# Antibody Fv mutations against a bacterial CDGSH iron-sulfur domain-containing protein

The target was a CDGSH iron-sulfur domain-containing protein from bacteria.

Target sequence: MPTTRITVQNNGSLRVEGDFEIADAEGRVFGLAGRTRVTLCRCGQSKDKPFCDSAHKTCGFDSVVIARDLPPPAPKPAPPVASPPVAPPTA

Starting Fv, numbered sequentially along each chain: VH: EVQLQQSGPELVKPGASVKVSCKASGYTFTDGLMYWVKQSHGKSLEWIGYIRPKRGKASYNQKFKGKATLTVDKSSSTAFMHLNSLTSEDSAVYYCARFLTDEDGRSAYWGQGTSVTVSS VL: DIVLTQSPASLAVSLGQRATISCKASQSLDELVYYDLNWYQQKPGQPPKLLIYAGSLRGSAIPARFSGSGSGTDFTLNIHPVQEEDAATYYCQQNHDKPYTFGGGTKLEIK

Backbone model:
């Protein structure tokens, strides 16, 4: 098994299991109180995002996901070519 | 305001069927789930199942599979529960319920209940 | 099926005092940030009313005198201070695992 597994539950949350951290936008890490499993909101209706509070069970969240291959990432643009060093004139 | 109006009481004989209705108003009927709950006299509550009105798909407590069938009519914003092959053990009050979550927290809206009495 | 056992079956509490109602689950409900354990109030002839959801979150417009706590298999509803209108039967309910189930109820009387 991978170190961390995220399972997309049909009509429900993201279940995160294993060895992981959750951090806010400033990089501060949530205290998990020793949990090795949490569920994260996917429906957008939790009152305590990012954590699931079972709102998906009341809002009728409708999402069935089947795993697939993602397309390759877009190539990064080549960095601008620096002006080549001027070849020193021979002598 | 969200309201769930259930059909009136039913007095029926064993072996008969009954169809309980739950008409919703005050919200978009296809948003969320509609729950159904049974309460026998002097006893606790039992979850029967819920239906997703958007797709018409139900999920059932295994105890009630074959006994209860949940359907919806989107055009009338009404949920239905059909109970077949009634026995005295089916005598109860039946509720429909809907839950919402907003800025003020989670709210629950229940129908007024439908009494079903099965007597010989 | 997860069985919820409530205790006591009934209690009488003086106005202004604390009522404590217990709900024990036959299987642990922990491993989540919130617990899928809810509390309902029901008065005779009325449908249930949601008090507490997700173990500890108050429903909309529910007064602060109602609080829920607990973890794992042991959950508690506290009502403090108890008021006249709190006379009712209280049910815990889990939506952690299907089939969703209810406790047997606790009747609160004001003496």
């Amino acid at each position: 098994m991978p170190t961390t597994r995220i399972t997309v539950q049909n009509n429900g949350s993201l279940r995160v299991e294993g060895d992981f951290e959750i951090a806010d936008a400033e990089g501060r890490v949530f205290g998990l109180a020793g949990r090795t499993r949490v569920t994260l909101c996917r429906c957008g209706q939790s009152k305590d995002k990012p954590f699931c509070d079972s709102a998906h069970k009341t809002c009728g969240f409708d999402s069935v996901v089947i795993a697939r291959d993602l397309p390759p990432p877009a190539p990064k643009p080549a960095p601008p070519v620096a002006s080549p060093p001027v070849a020193p004139p021979t002598a | 305001e969200v309201q769930l109006q259930q059909s009136g009481p039913e007095l029926v004989k064993p072996g008969a069927s009954v169809k309980v209705s739950c008409k919703a108003s005050g919200y978009t009927f296809t948003d969320g789930l509609m729950y159904w709950v049974k309460q026998s006299h002097g006893k606790s509550l039992e979850w029967i199942g819920y239906i997703r009105p958007k797709r018409g798909k139900a999920s059932y407590n295994q105890k009630f599979k074959g006994k209860a069938t949940l359907t919806v009519d989107k055009s009338s914003s009404t949920a239905f529960m059909h109970l077949n092959s009634l026995t005295s053990e089916d005598s109860a009050v039946y509720y429909c319920a809907r839950f919402l979550t907003d800025e003020d927290g989670r709210s629950a809206y229940w129908g007024q209940g439908t009494s079903v009495t099965v007597s010989s | 099926d997860i069985v919820l056992t409530q205790s006591p079956a009934s209690l009488a509490v003086s106005l202004g005092q604390r009522a404590t109602i217990s709900c024990k689950a036959s299987q642990s409900l922990d491993e989540l940030v919130y617990y899928d354990l809810n509390w309902y109030q029901q008065k005779p002839g009325q449908p249930p009313k949601l008090l507490i959801y997700a173990g500890s979150l108050r429903g909309s417009a529910i007064p602060a005198r109602f609080s829920g706590s607990g973890s794992g298999t042991d959950f508690t509803l506290n009502i403090h201070p108890v008021q006249e209108e709190d006379a009712a039967t209280y049910y815990c309910q889990q939506n952690h695992d299907k089939p969703y189930t209810f406790g047997g109820g606790t009747k609160l009387e004001i003496k």

All structures and binding outcomes described here were computed predictions, not measurements.

## 1. Heavy-chain p.Arg106Pro

The first step applied p.Arg106Pro to heavy-chain CDR-H3 of the starting design, which served as the reference (the best design so far). That design could not be placed reliably on the target, so Arg106 had no assignable partners. When the mutation was applied, predicted binding weakened, and it was dropped. The placement remained uncertain, so contacts could not explain the loss.

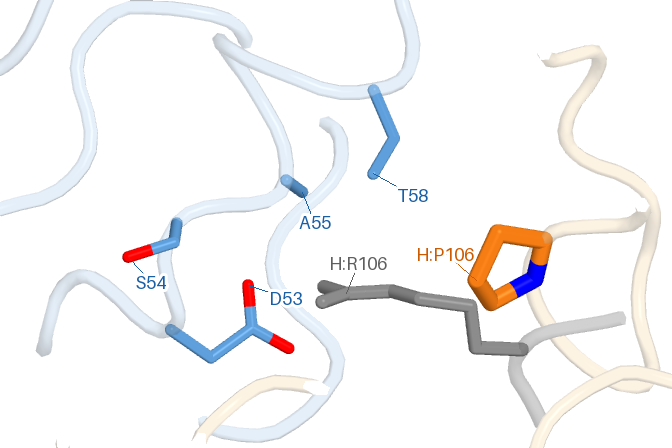
Heavy-chain p.Arg106Pro, with the old side chain in gray, the new one in orange, and target Asp53, Ser54, Ala55 and Thr58 in blue. The close-ups each come from a single predicted structure, whose polar contacts are dashed; the text follows the consensus of the predictions, so the two can differ.

## 2. Heavy-chain p.Arg55Lys

This step exchanged one positive side chain for another in CDR-H2, where the contacts of Arg55 were likewise unknown. The p.Arg55Lys change was predicted to be roughly neutral for binding and was not kept. The Fv still had no dependable position on the target.

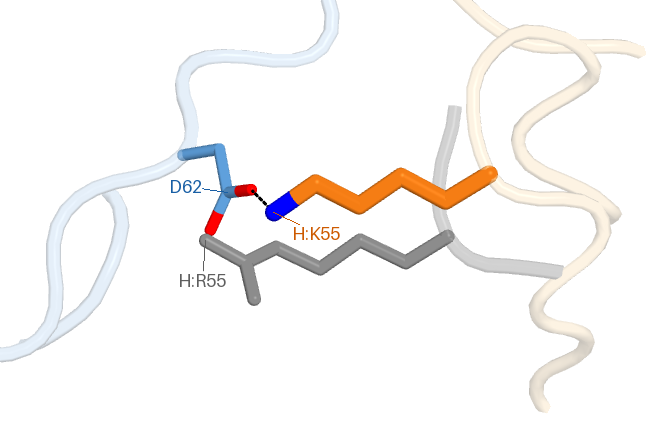
Heavy-chain p.Arg55Lys near target Asp62.

## 3. Heavy-chain p.Phe99Tyr + p.Leu100Phe + light-chain p.Glu31Met

Two mutations in CDR-H3 were combined with one in CDR-L1, all at residues without established contacts. With these mutations, predicted binding improved, and the design became the reference.

An interface could now be read. Heavy-chain Tyr99 rested against helical target Thr58, while Phe100 made no consistent contact. Light-chain Met31 hydrogen-bonded through its backbone to target Thr39 and lay against Cys52, Asp53 and Ser54. Removing a negative charge beside Asp53 may have relieved repulsion, but no mutation could be credited individually.

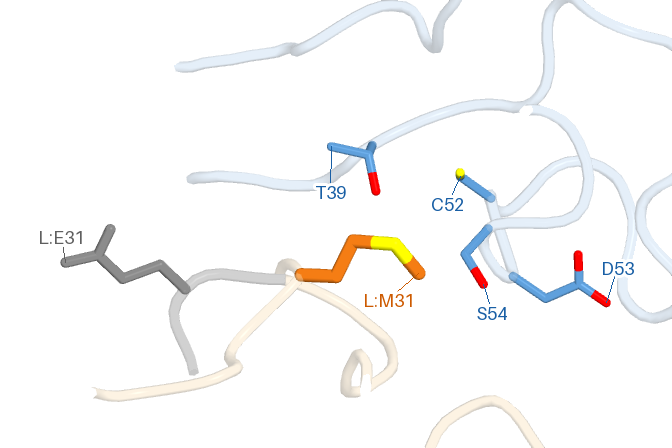
Light-chain p.Glu31Met with target Thr39, Cys52, Asp53 and Ser54, the old binder superimposed on the new pose.

## 4. Heavy-chain p.Arg55Lys in the new reference

The CDR-H2 mutation p.Arg55Lys was repeated, with Arg55 now forming a salt bridge to target Asp62. When it was applied, the modelled interaction persisted essentially unchanged, and arginine was retained. Lysine formed the same bridge, suggesting that either positive side chain could serve this acidic loop residue.

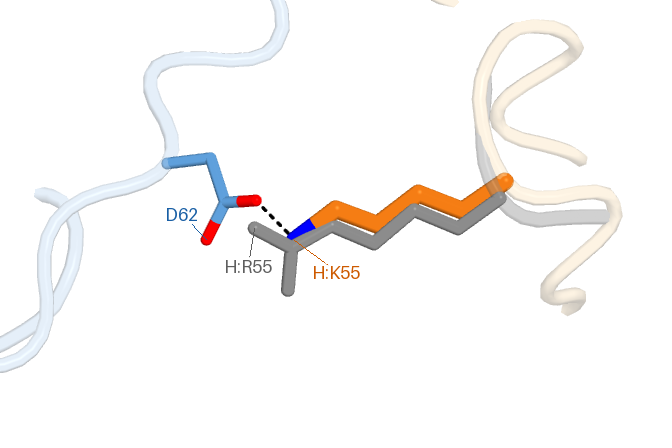
Heavy-chain p.Arg55Lys and target Asp62.

## 5. Light-chain p.Asn95Trp

The mutation p.Asn95Trp enlarged a CDR-L3 residue whose backbone hydrogen-bonded to target Lys57. The change was predicted to help binding and was carried forward.

Trp95 preserved that bond and added packing against target Lys57 and Thr58. Its broad indole ring probably covered nonpolar parts of these helical residues that asparagine could not reach. The heavy chain also gained contacts: Arg52 and Arg98 hydrogen-bonded to the target backbone at Phe61 and Thr58, respectively, and Thr101 settled against target Ala55.

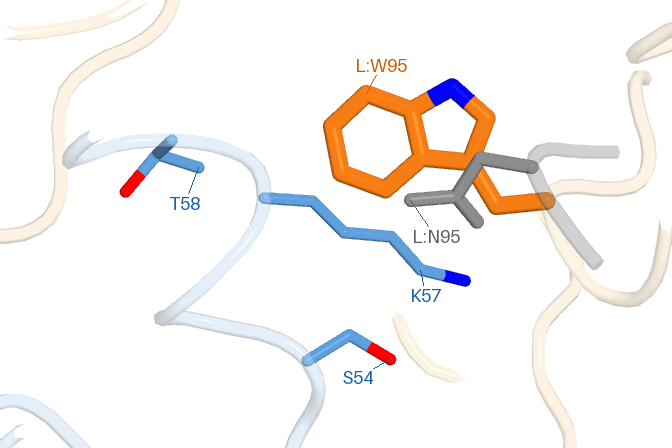
Light-chain p.Asn95Trp with target Ser54, Lys57 and Thr58.

## 6. Light-chain p.Leu32Gly

In CDR-L1, p.Leu32Gly removed a side chain that lay against target Arg15 and the strand residues Arg37, Val38 and Thr39. The Leu32 backbone also hydrogen-bonded to target Arg35. With this mutation, predicted binding improved greatly, and the design became the reference.

Gly32 gave up the packing but kept the bond to Arg35. The backbone of light-chain Asp30 gained a hydrogen bond to target Arg37, and light-chain Met31 now paired backbone to backbone with target Thr39. The small, flexible glycine probably let the loop approach the strand more closely, which appeared to be worth more than the leucine contacts.

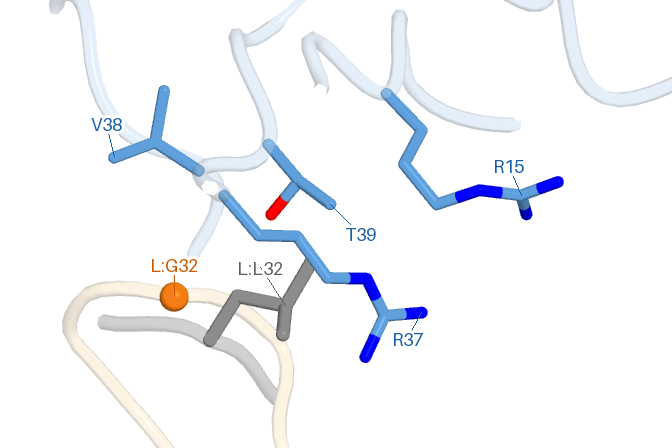
Light-chain p.Leu32Gly with target Arg15, Arg37, Val38 and Thr39.

## 7. Heavy-chain p.Phe100Gly

The mutation p.Phe100Gly removed a CDR-H3 ring that only grazed target Thr58. When it was applied, the modelled interaction weakened, so Phe100 stayed.

Gly100 was just as marginally in contact, but its heavy-chain neighbors suffered. Arg98 lost its bond to the target Thr58 backbone, and Thr101 lost both its packing on Ala55 and its hydrogen bond to Thr58. Phenylalanine probably supported the loop shape that positioned them.

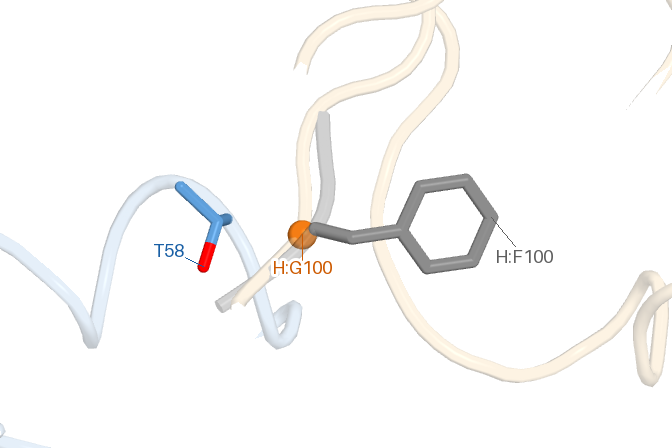
Heavy-chain p.Phe100Gly beside target Thr58.

## 8. Heavy-chain p.Arg106Met

This step applied p.Arg106Met in CDR-H3. Arg106 formed a salt bridge with target Asp53, hydrogen-bonded to its backbone and leaned on Thr58. The change was predicted to hurt binding and was discarded.

Met106 packed against target Ser54 and Thr58 but made no polar bonds to Asp53, and light-chain Trp95 lost contact with Thr58. Nonpolar packing apparently could not replace a charged hydrogen-bond donor here. Proline in step 1 had also lacked that chemistry, although its placement was unknown.

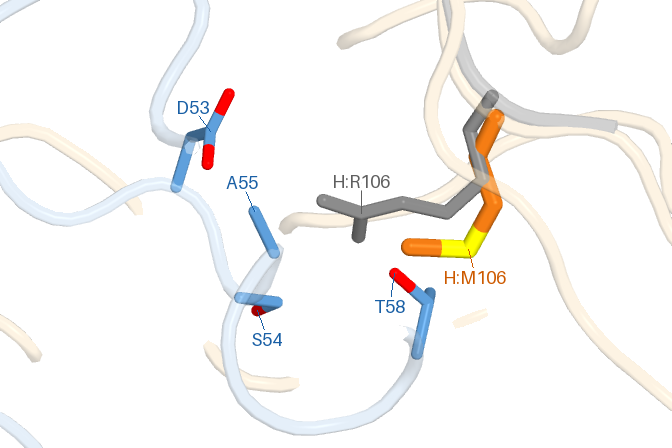
Heavy-chain p.Arg106Met with target Asp53, Ser54, Ala55 and Thr58.

## 9. Heavy-chain p.Arg98Tyr

The mutation p.Arg98Tyr replaced a CDR-H3 residue that hydrogen-bonded to the backbone of target Thr58. With tyrosine, predicted binding weakened, and the reference stood.

Tyr98 found no lasting partner on the target, and heavy-chain Thr101 no longer packed on Ala55. The long, flexible arginine could probably reach a backbone carbonyl that the rigid ring could not.

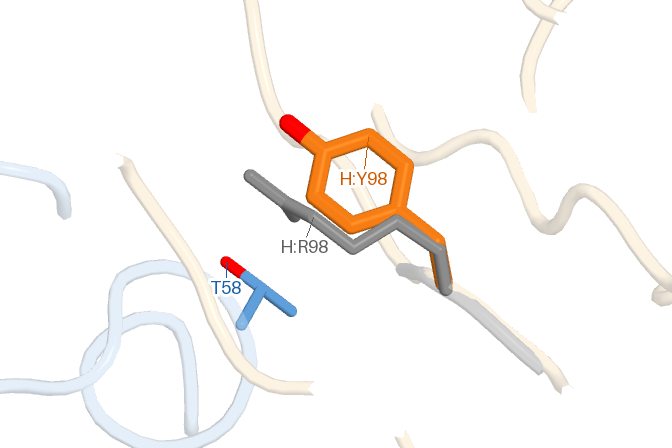
Heavy-chain p.Arg98Tyr and target Thr58.

## 10. Heavy-chain p.Tyr35Gln

In CDR-H1, p.Tyr35Gln altered a side chain that hydrogen-bonded to the backbone of target Lys57. When it was applied, the modelled interaction weakened, and tyrosine was kept.

Gln35 only brushed Lys57. Although glutamine can also donate hydrogen bonds, it probably lacked the reach and rigidity with which the tyrosine ring presented its hydroxyl.

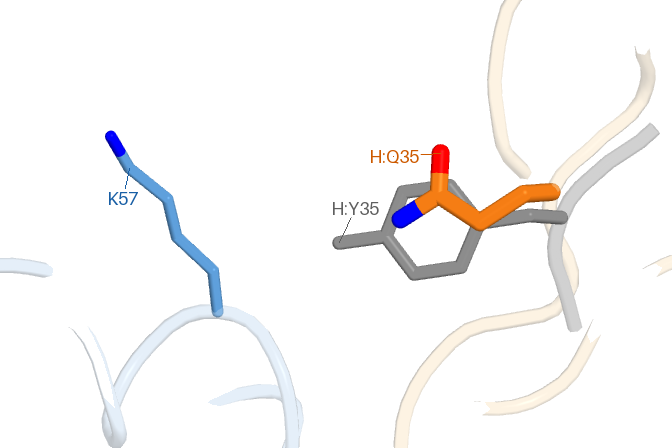
Heavy-chain p.Tyr35Gln and target Lys57.

## 11. Heavy-chain p.Glu103Asp

The mutation p.Glu103Asp shortened an acidic CDR-H3 residue that made only glancing contact with target Lys47. The change was predicted to be about neutral for binding and was not adopted.

Asp103 did form a salt bridge with Lys47. Such a pair may add little when exposed to water, but the contacts alone did not explain the lack of benefit.

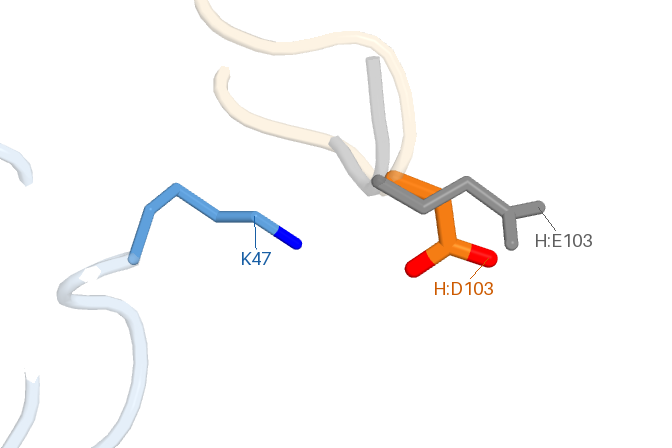
Heavy-chain p.Glu103Asp and target Lys47.

## 12. Heavy-chain p.Tyr35Asp + light-chain p.Gly32Gln + p.Trp95Val

This step changed residues in CDR-H1, CDR-L1 and CDR-L3. Heavy-chain Tyr35 bonded to the target Lys57 backbone, and light-chain Gly32 bonded to Arg35. Light-chain Trp95 covered target Ser54, Lys57 and Thr58, with its backbone bonded to Lys57. With these mutations, predicted binding weakened sharply, and all were discarded.

The Fv could no longer be placed reliably. Smaller side chains at the helix and renewed bulk beside the strand could each have contributed, but their effects were not separable.

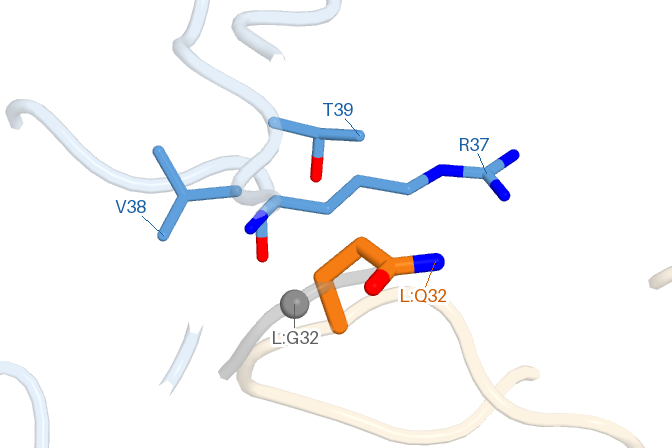
Light-chain p.Gly32Gln with target Arg37, Val38 and Thr39.

## 13. Heavy-chain p.Glu103Tyr + p.Arg106Glu + light-chain p.Tyr34His

These mutations fell in CDR-H3 and CDR-L1. Heavy-chain Glu103 skimmed target Lys47, while Arg106 paired with Asp53 and touched Thr58. Light-chain Tyr34 hydrogen-bonded to target Asp48 and packed against Asp48 and Asp53. When the set was applied, the modelled interaction weakened greatly, and the reference was retained.

No trustworthy binding geometry emerged. Glu106 would have put a negative charge opposite Asp53, a plausible cause in light of step 8, although the other mutations may have shared responsibility.

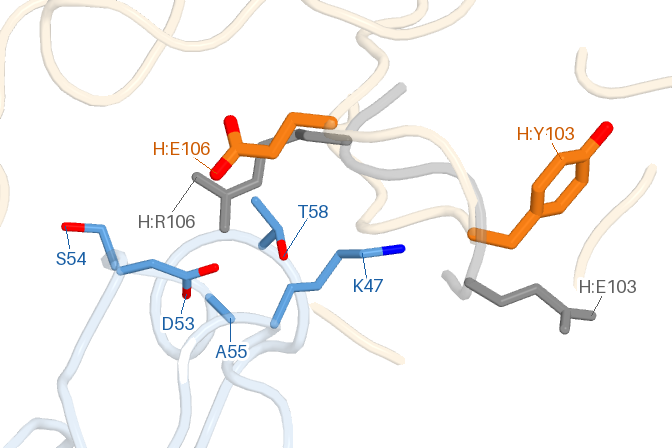
Heavy-chain p.Glu103Tyr + p.Arg106Glu with target Lys47, Asp53, Ser54, Ala55 and Thr58.

## 14. Heavy-chain p.Asp102Arg + light-chain p.Tyr34Ile + p.Trp95Tyr

This step altered CDR-H3, CDR-L1 and CDR-L3. The backbone of heavy-chain Asp102 hydrogen-bonded to target Lys47. Light-chain Tyr34 engaged target Asp48 and Asp53, and Trp95 spanned Ser54, Lys57 and Thr58. The combined change was predicted to hurt binding severely and was not kept.

Heavy-chain Arg102 scarcely met the like-charged Lys47. Light-chain Ile34 still packed on Asp53 but lost Asp48, having no hydroxyl to offer. Light-chain Tyr95 kept the backbone bond to Lys57 but packed only on Ser54. A new salt bridge from heavy-chain Glu103 to Lys47 evidently did not compensate, and no single loss could be blamed.

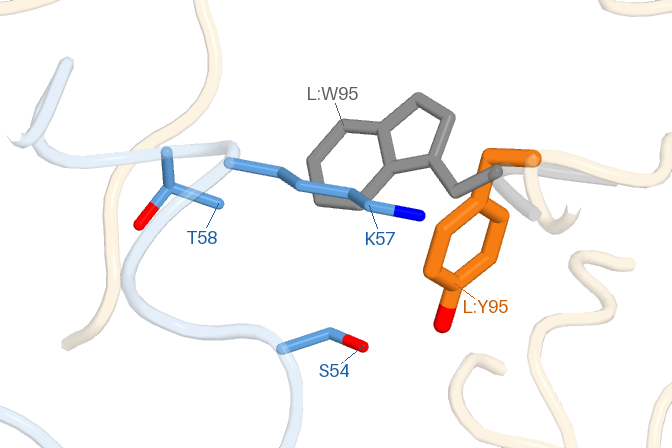
Light-chain p.Trp95Tyr with target Ser54, Lys57 and Thr58.

## 15. Light-chain p.Met31Phe

The mutation p.Met31Phe introduced a ring into CDR-L1. Met31 packed on target Asp53 and hydrogen-bonded through its backbone to Thr39, including the backbone-to-backbone pairing. With this mutation, predicted binding weakened, and methionine stayed.

Phe31 packed more widely, against target Thr39, Cys52 and Asp53. It kept a hydrogen bond to Thr39 but lost the pairing between backbones. The stiff ring may have held the loop away from the strand.

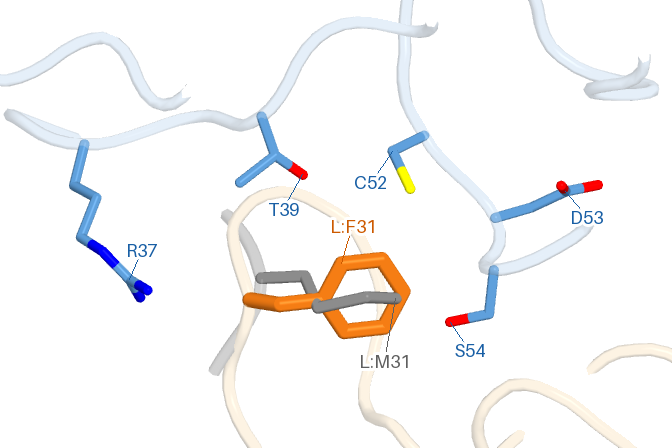
Light-chain p.Met31Phe with target Arg37, Thr39, Cys52, Asp53 and Ser54.

## Final design and target preferences

The best design came from step 6 and carried heavy-chain p.Phe99Tyr + p.Leu100Phe and light-chain p.Glu31Met + p.Leu32Gly + p.Asn95Trp. It was predicted to bind far better than the start, with moderate confidence in the modelled interface.

Final Fv: VH: EVQLQQSGPELVKPGASVKVSCKASGYTFTDGLMYWVKQSHGKSLEWIGYIRPKRGKASYNQKFKGKATLTVDKSSSTAFMHLNSLTSEDSAVYYCARYFTDEDGRSAYWGQGTSVTVSS VL: DIVLTQSPASLAVSLGQRATISCKASQSLDMGVYYDLNWYQQKPGQPPKLLIYAGSLRGSAIPARFSGSGSGTDFTLNIHPVQEEDAATYYCQQWHDKPYTFGGGTKLEIK

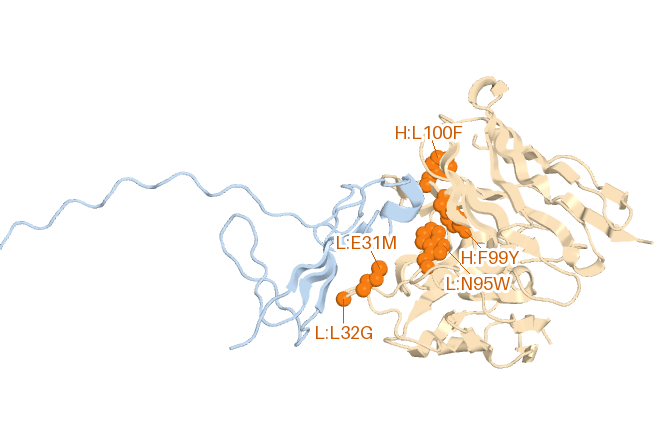
The final complex, with the target in pale blue, the binder in pale orange and the side chains that differ from the start as orange spheres.

At the target helix around Lys57 and Thr58, the predictions favored a broad aromatic side chain, light-chain Trp95, and long hydrogen-bond donors able to reach the backbone, heavy-chain Tyr35 and Arg98. Heavy-chain Tyr99 and Thr101 added packing, and the bulk of Phe100 appeared to support their loop. Target Asp53 was best served by the positive charge of heavy-chain Arg106. Light-chain Tyr34 supplied a hydroxyl to target Asp48, although it was never varied alone.

Along target Arg35 to Thr39, the predictions favored close hydrogen bonding by the CDR-L1 backbone, with flexible methionine at light-chain position 31 and glycine at 32. They were largely indifferent to conservative exchanges at heavy-chain positions 55 and 103. They disfavored a rigid ring at light-chain 31, bulk at light-chain 32, glycine at heavy-chain 100, and loss of the donors at heavy-chain 35, 98 and 106.